The target was the CRISPR system Cms protein Csm2 from Cyanobacteriota, represented by this sequence: MAESIKPKLPSQPPNTRQSNMSIVEDIVKTINDLKDGLKTYPIRELVKHAEQFGPYLKQQRLETNQVRKFLDAVNRLKADLGETGDFTKIETEVVLLKPKLAYAAARQRAAKPLGDVMSVAIDKVHSKEDFERLVQLLESIIAYHKAEGGK

The starting design was a minibinder of 75 residues: SNMTLKEQLEQAIAEHEKIKAAALKSAADILQKIRARHPDDGSFTVDDMIGYLKRFSKEHDEDLEDDLKEIVRNN

Here is the predicted structure of the unmutated complex.
Amino acid sequence: MAESIKPKLPSQPPNTRQSNMSIVEDIVKTINDLKDGLKTYPIRELVKHAEQFGPYLKQQRLETNQVRKFLDAVNRLKADLGETGDFTKIETEVVLLKPKLAYAAARQRAAKPLGDVMSVAIDKVHSKEDFERLVQLLESIIAYHKAEGGK
Amino acid sequence: SNMTLKEQLEQAIAEHEKIKAAALKSAADILQKIRARHPDDGSFTVDDMIGYLKRFSKEHDEDLEDDLKEIVRNN
């Protein structure tokens, strides 16, 4: 019999078995579409994304020790920014997080989805407020990863 | 595979060198762009670039050491 022509809205069934690439693609598209830096990433959307991405990373068997040097670097930069209030003093090291992520992903494939998301987010970090949003994104992802039983 | 311990260690070193070289090139490209945006006012020097690259390289070599220890531990 012909495929149902009833594809009203929503005409296709909801994608309840949404692929892992779909959540990564959703976050990357959201971030890439931001025009005025990462600070414009809406906080409610950020949390909703992290709530989906954390469990996805657990499913991919990410363990935080696989990205420990990246996490430690972000925490040090957060502290440095808190001391000076001056993003220009950390800007170089923020951009250098990208090759650190690429390296982590090459060593451990489970780290690649996190590396992909954080790398595009770093491209949108040009100010103190952008970096603060980067930290919020990362902390939310890690929190939901841990809540799903991730180490 | 039927790889010996020596062959496993050599393979890990070779793969690490490949990955590290790509990461260092990416870091060097980034540093050159950053220096170009900050004209020579002393705030970001060639010595600063070299220092970042050396630290980056050392961190990656530490990761290699950890990987090699794990290979030995599993044999």

The site was a helical surface of the target, where T92, V95, L96, P99, Y103 and A106 formed a largely nonpolar strip bordered by the charged K69, E93, K100 and R107. Two binder helices lay against it, the first presenting aliphatic side chains and the second a mixture of aromatic and charged ones. None of these binders was made or assayed, and all structures and binding effects are predictions. Each design added a mutation to the template, meaning the best design so far, which at first was the starting sequence.

E59Y, in the binder's second helix, scored below the template. The glutamate had formed a salt bridge with target K100 and rested against target K69, with which it also shared a backbone hydrogen bond. The tyrosine design could not be placed reliably on the target, so its contacts were unknown, but losing a negative charge beside two lysines was a plausible cause.

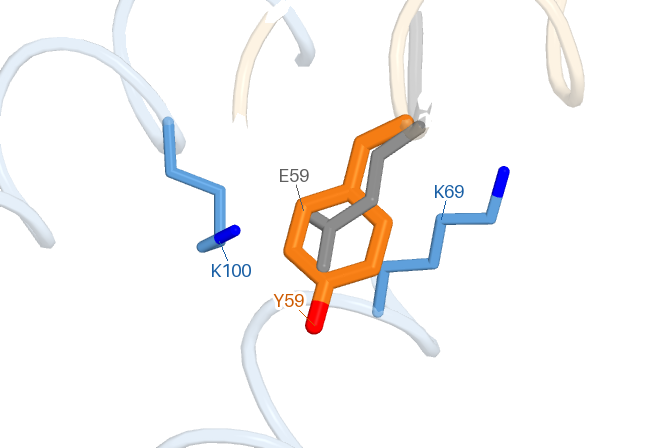
E59Y beside target K69 and K100, with the old side chain in gray, the new one in orange and target residues in blue. Throughout, dashed lines are the polar contacts of just the one model drawn; only those that persist from model to model count as bonds in the text.

D67Y, farther along the same helix, was predicted to be severely damaging. The aspartate had paired with target R107, and with tyrosine in its place no dependable binding arrangement emerged. A neutral ring apparently could not substitute for a compact carboxylate next to this arginine.

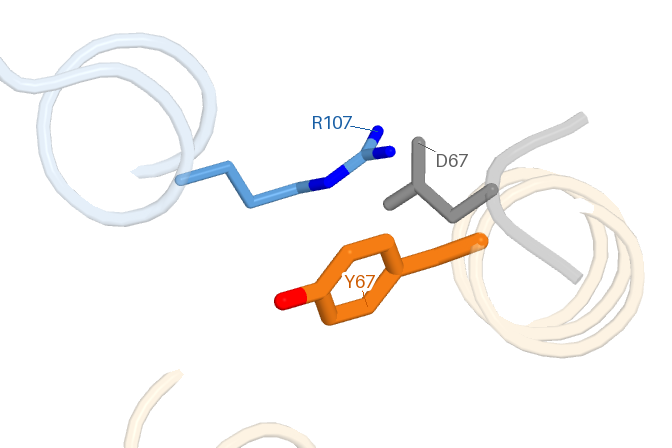
D67Y and target R107.

The design carrying E62Y scored about level with the template and was not adopted. A salt bridge from the second helix to target K69 disappeared, and the tyrosine found no lasting partner. That bridge seemed dispensable, perhaps because binder D63 also paired with the same lysine.

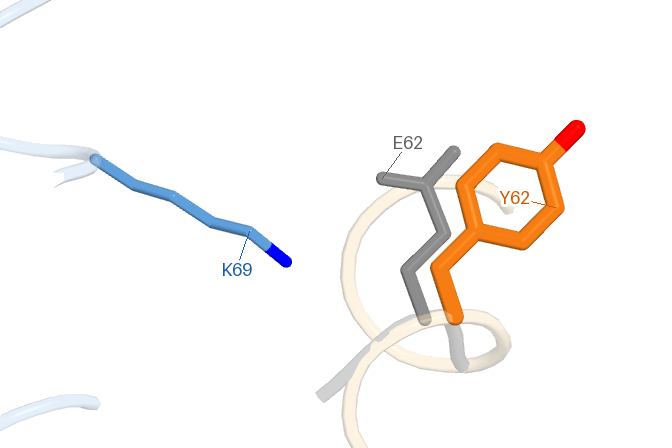
E62Y near target K69.

Y52F was predicted to be damaging. From the second helix, the tyrosine had lain against target T92, E93 and L96, whereas phenylalanine touched only L96. Since the two side chains differ by just a hydroxyl, a polar group on the ring probably helped it settle where the nonpolar strip met the threonine and glutamate.

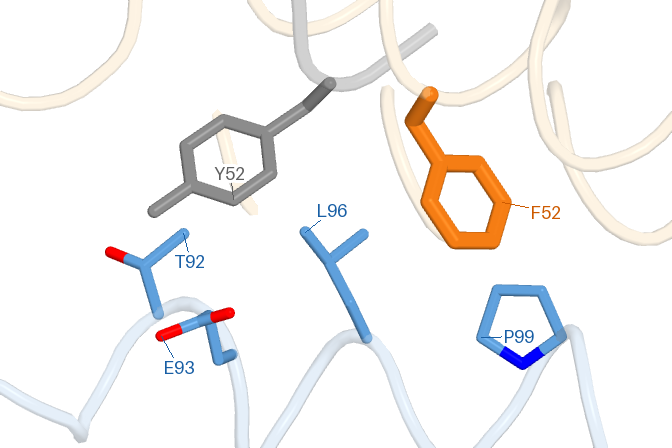
Y52F with target T92, E93, L96 and P99.

With E59W, the binder scored below the template. As with tyrosine at this position, the model offered no trustworthy placement to compare with the glutamate's contacts at target K69 and K100. Aromatic rings can interact favorably with lysine, but both results suggested that these lysines were better served by an opposite charge.

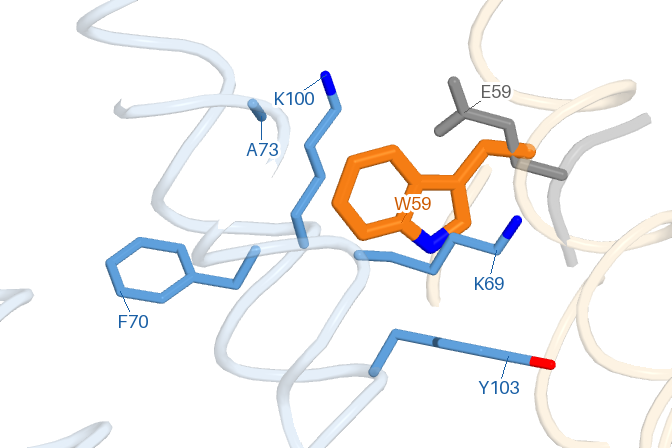
E59W among target K69, F70, A73, K100 and Y103.

S26M, in the first helix, scored above the template and was carried forward. Serine had only grazed target P99, while methionine reached across K98, P99 and A102. Its long, flexible side chain probably covered nonpolar surface that serine had left open, which can include the hydrocarbon stem of a lysine as well as a proline ring and an alanine methyl.

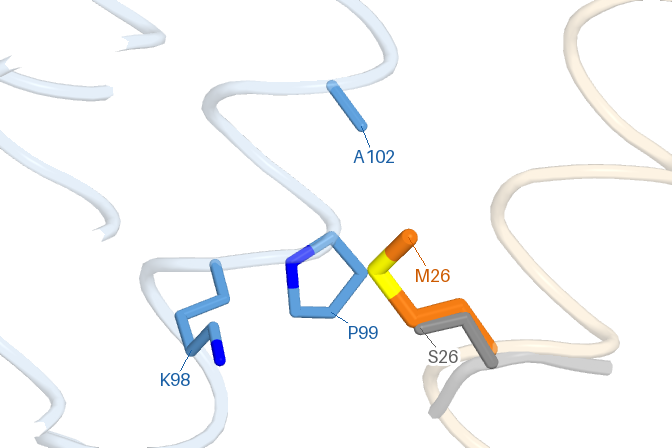
S26M beside target K98, P99 and A102.

On the new template, A23W was predicted to be highly damaging. The alanine, about a helical turn from binder M26, had sat against target Y103. No reliable complex was obtained with tryptophan. The likeliest reading was that the helices approached too closely here to admit an indole in place of a methyl group.

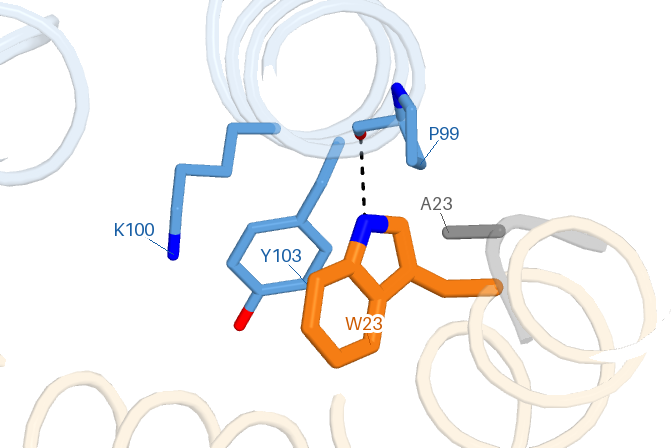
A23W with target P99, K100 and Y103.

A27Q, also in the first helix, scored far below the template. Both alanine and glutamine touched target P99, but the surrounding interface shifted. Binder F56 left target P99 and K100 for L96, and binder H16 no longer lay against target Y103. New contacts from binder I34 to target V95 and binder D63 to target R107 did not compensate. The longer, polar side chain seemed to have disturbed a close fit.

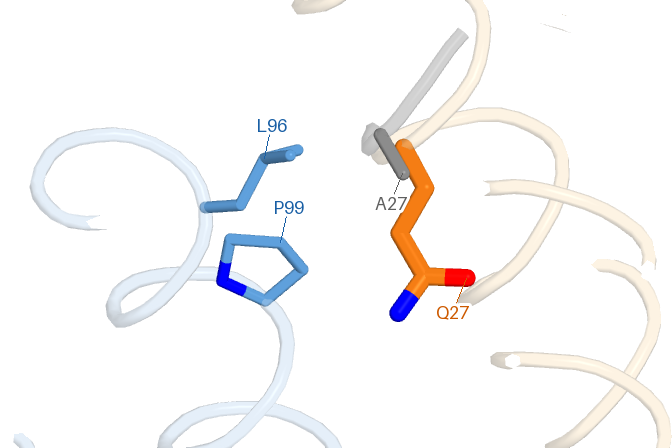
A27Q near target L96 and P99.

Y52H was predicted to be tolerated, with no clear gain, so the template kept its tyrosine. In this template Y52 touched only target L96, and histidine touched both T92 and L96. Set beside the phenylalanine result, this suggested that the position suited a ring bearing a polar group, whether a hydroxyl or a ring nitrogen.

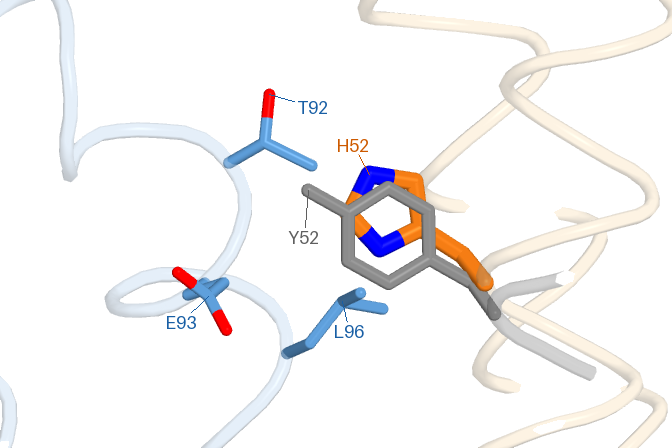
Y52H with target T92, E93 and L96.

The M26E design scored below the template. Glutamate held on to target P99 but gave up the methionine's contacts with K98 and A102, and it formed no salt bridge with the lysine. Despite the nearby positive charge, this patch appeared to reward nonpolar coverage more than an acid.

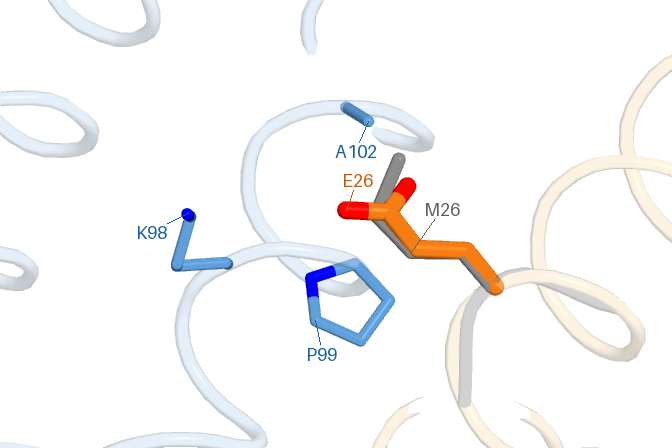
M26E beside target K98, P99 and A102.

A23R scored far below the template. Where alanine had met only target Y103, arginine spread over P99, K100 and Y103, bringing its positive charge close to that of K100. Binder H16 lost its hydrogen bond and packing with Y103, although binder D63 gained a hydrogen bond to that tyrosine. Binder F56 moved from target P99 to L96, and binder R55 approached the similarly charged target R76. Crowding and repulsion probably outweighed the added contacts.

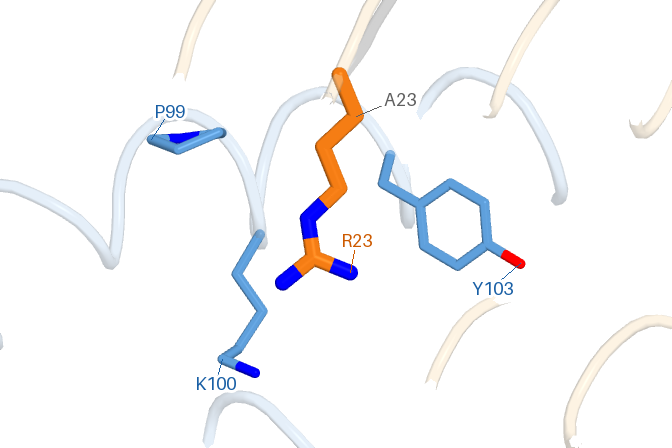
A23R with target P99, K100 and Y103.

I34Q, late in the first helix, was predicted to be advantageous and joined S26M in the template. Glutamine lay against target T92 just as isoleucine had, and an amide may have better suited this polar end of the site. The salt bridge from binder D63 to target R107, seen in the starting design, also reappeared. It had done so with A27Q too, however, so the contacts did not fully explain the gain.

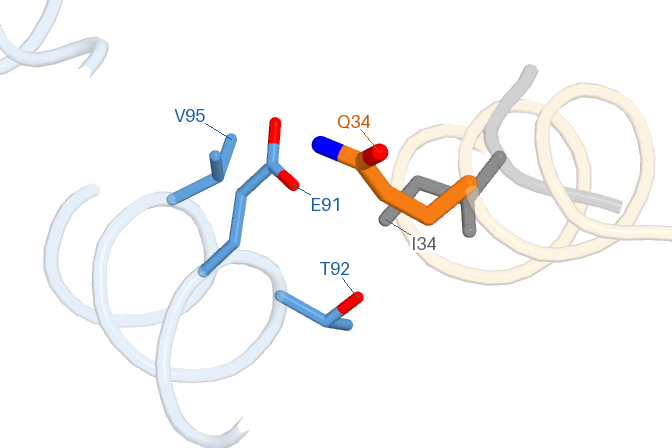
I34Q near target E91, T92 and V95.

A23M scored below this updated template. Alanine now only brushed target P99 and Y103, and methionine pressed against both. Binder D63 gained a hydrogen bond to Y103, but binder H16 lost its own, while binder I19 parted from target R107 and binder M26 from target K98. Even a flexible nonpolar side chain seemed to win space here at its neighbors' expense.

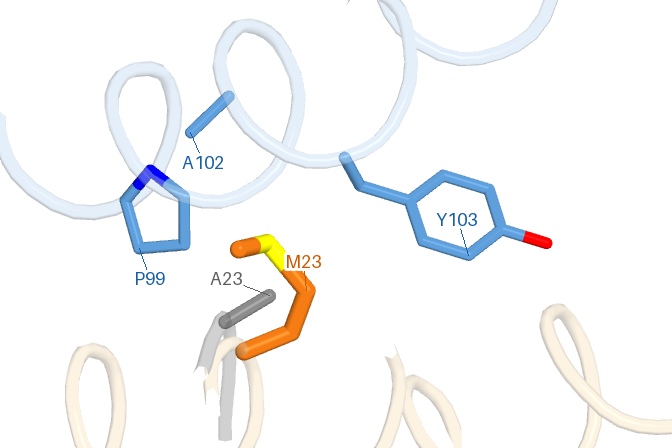
A23M with target P99, A102 and Y103.

I19D, in the first helix, was predicted to be strongly damaging. Isoleucine had spanned target Y103, A106 and R107. Aspartate kept the first two contacts but made no salt bridge with the arginine, and binder H16 lost its packing against Y103. Placing a carboxylate against nonpolar surface probably cost it hydration without supplying a charged partner.

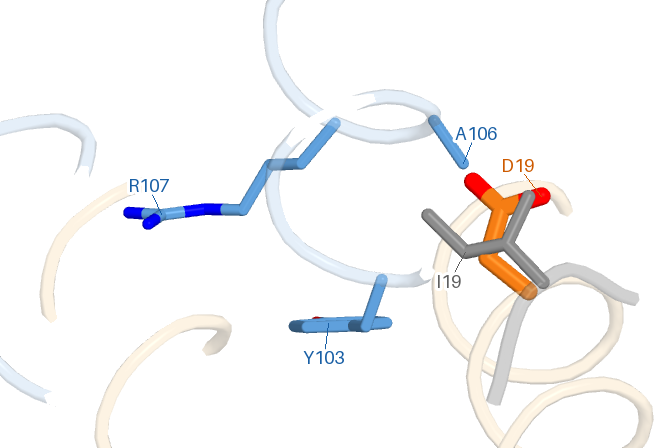
I19D beside target Y103, A106 and R107.

With H60F, in the second helix, the design scored above the template and replaced it. Phenylalanine preserved both the histidine's packing against target Y103 and the backbone hydrogen bond with that residue. The new contacts arose elsewhere, as binder Y52 regained target T92 and E93 and binder F56 added target L96. A less polar ring may have seated the whole helix more snugly along the strip.

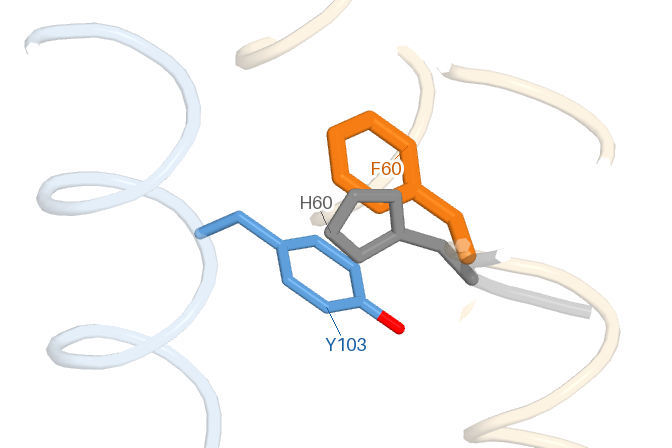
H60F and target Y103.

P39A, in the loop between the binder's helices, scored about the same as the template and was not retained. Neither proline nor alanine made persistent contact with the target, and the interface apparently did not depend on the proline's rigidity.

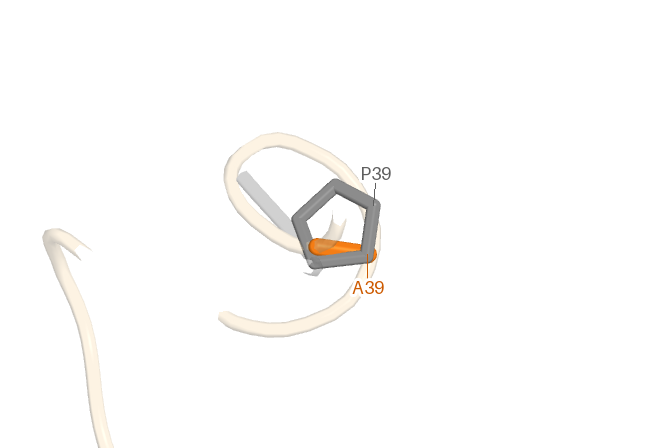
P39A in the binder's loop, with no target residue close enough to be drawn.

R35L was predicted to be tolerated, leaving the template unchanged. Neither side chain engaged the target steadily from this position late in the first helix. Binder Y52 lost its contact with target T92, evidently at little predicted cost.

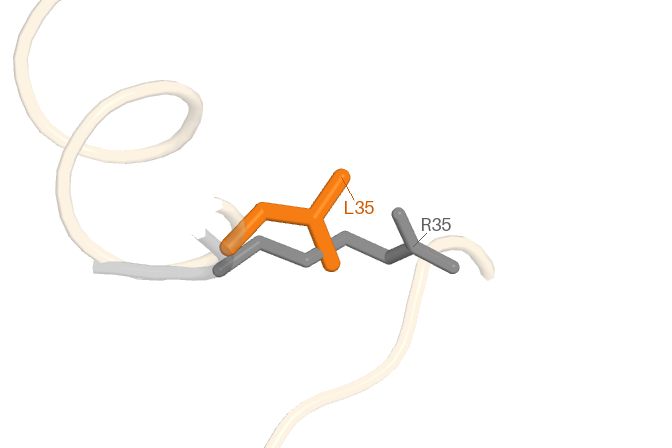
R35L in the binder's first helix, with no target residue near enough to show.

The K6Q design scored on a par with the template and was set aside. The position lay early in the first helix, and neither lysine nor glutamine had a stable target partner, which probably explained why removing the charge mattered so little.

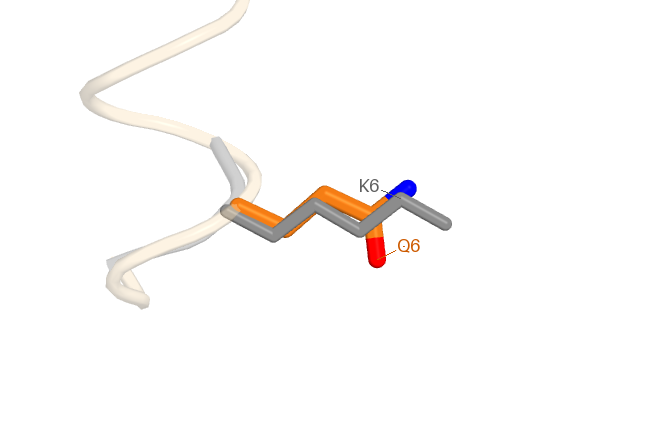
K6Q, with no target residue within drawing range.

H16V scored far below the template. From the first helix, histidine had both leaned against target Y103 and formed a hydrogen bond with it, whereas valine scarcely reached it. A short, branched side chain without a polar group could replace neither interaction, though the result did not show which loss mattered more.

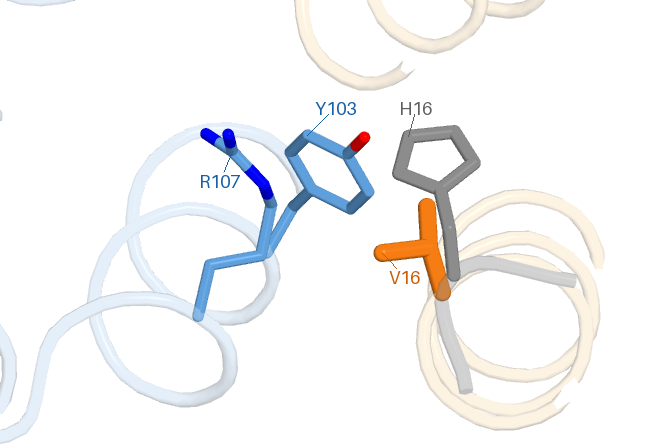
H16V near target Y103 and R107.

The best design overall was S26M+I34Q+H60F, which scored far above the starting binder and had a confidently predicted interface. Its sequence was: SNMTLKEQLEQAIAEHEKIKAAALKMAADILQKQRARHPDDGSFTVDDMIGYLKRFSKEFDEDLEDDLKEIVRNN

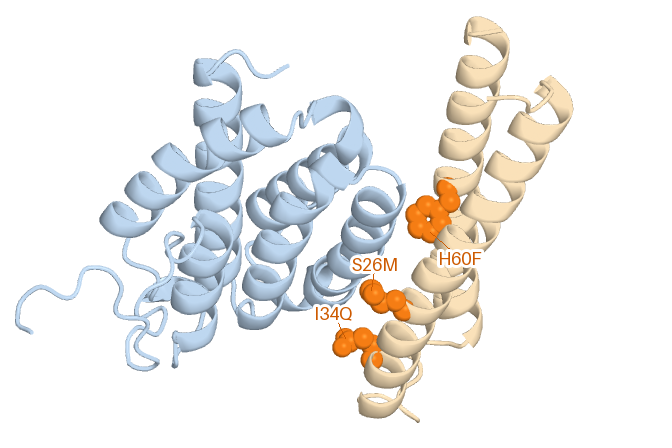
The whole final complex, with the target in pale blue, the binder in pale orange and the side chains of S26M+I34Q+H60F as orange spheres.

Taken together, the predictions favored a binder that covered the target's nonpolar strip closely. Around target Y103, this meant a hydrogen-bonding histidine at binder position 16, a hydrophobic isoleucine at 19 and phenylalanine in preference to histidine at 60. Around target P99, it meant a long nonpolar side chain at binder position 26 and small ones at 23 and 27, where every larger replacement tried scored below alanine. Binder I30, L31 and F56 completed the cover over target V95, L96 and P99, although they were never varied.

At the margins, the predictions favored polar and charged partners. Binder position 52 suited a ring with a polar group, and position 34 suited glutamine, which formed a hydrogen bond with target T92 in the final model. Acids were preferred to the aromatic replacements tried at binder positions 59 and 67, opposite target K100 and R107. The salt bridge from binder E62 appeared expendable, those from R55 and D63 were not tested directly, and mutations away from the interface at 6, 35 and 39 made little difference. The changes to avoid, on these predictions, were adding bulk at 23 or 27, removing the acids at 59 or 67, stripping the polar group from 16 or 52, and putting an acid at 19 or 26, where nonpolar packing was favored even with a basic target residue close by.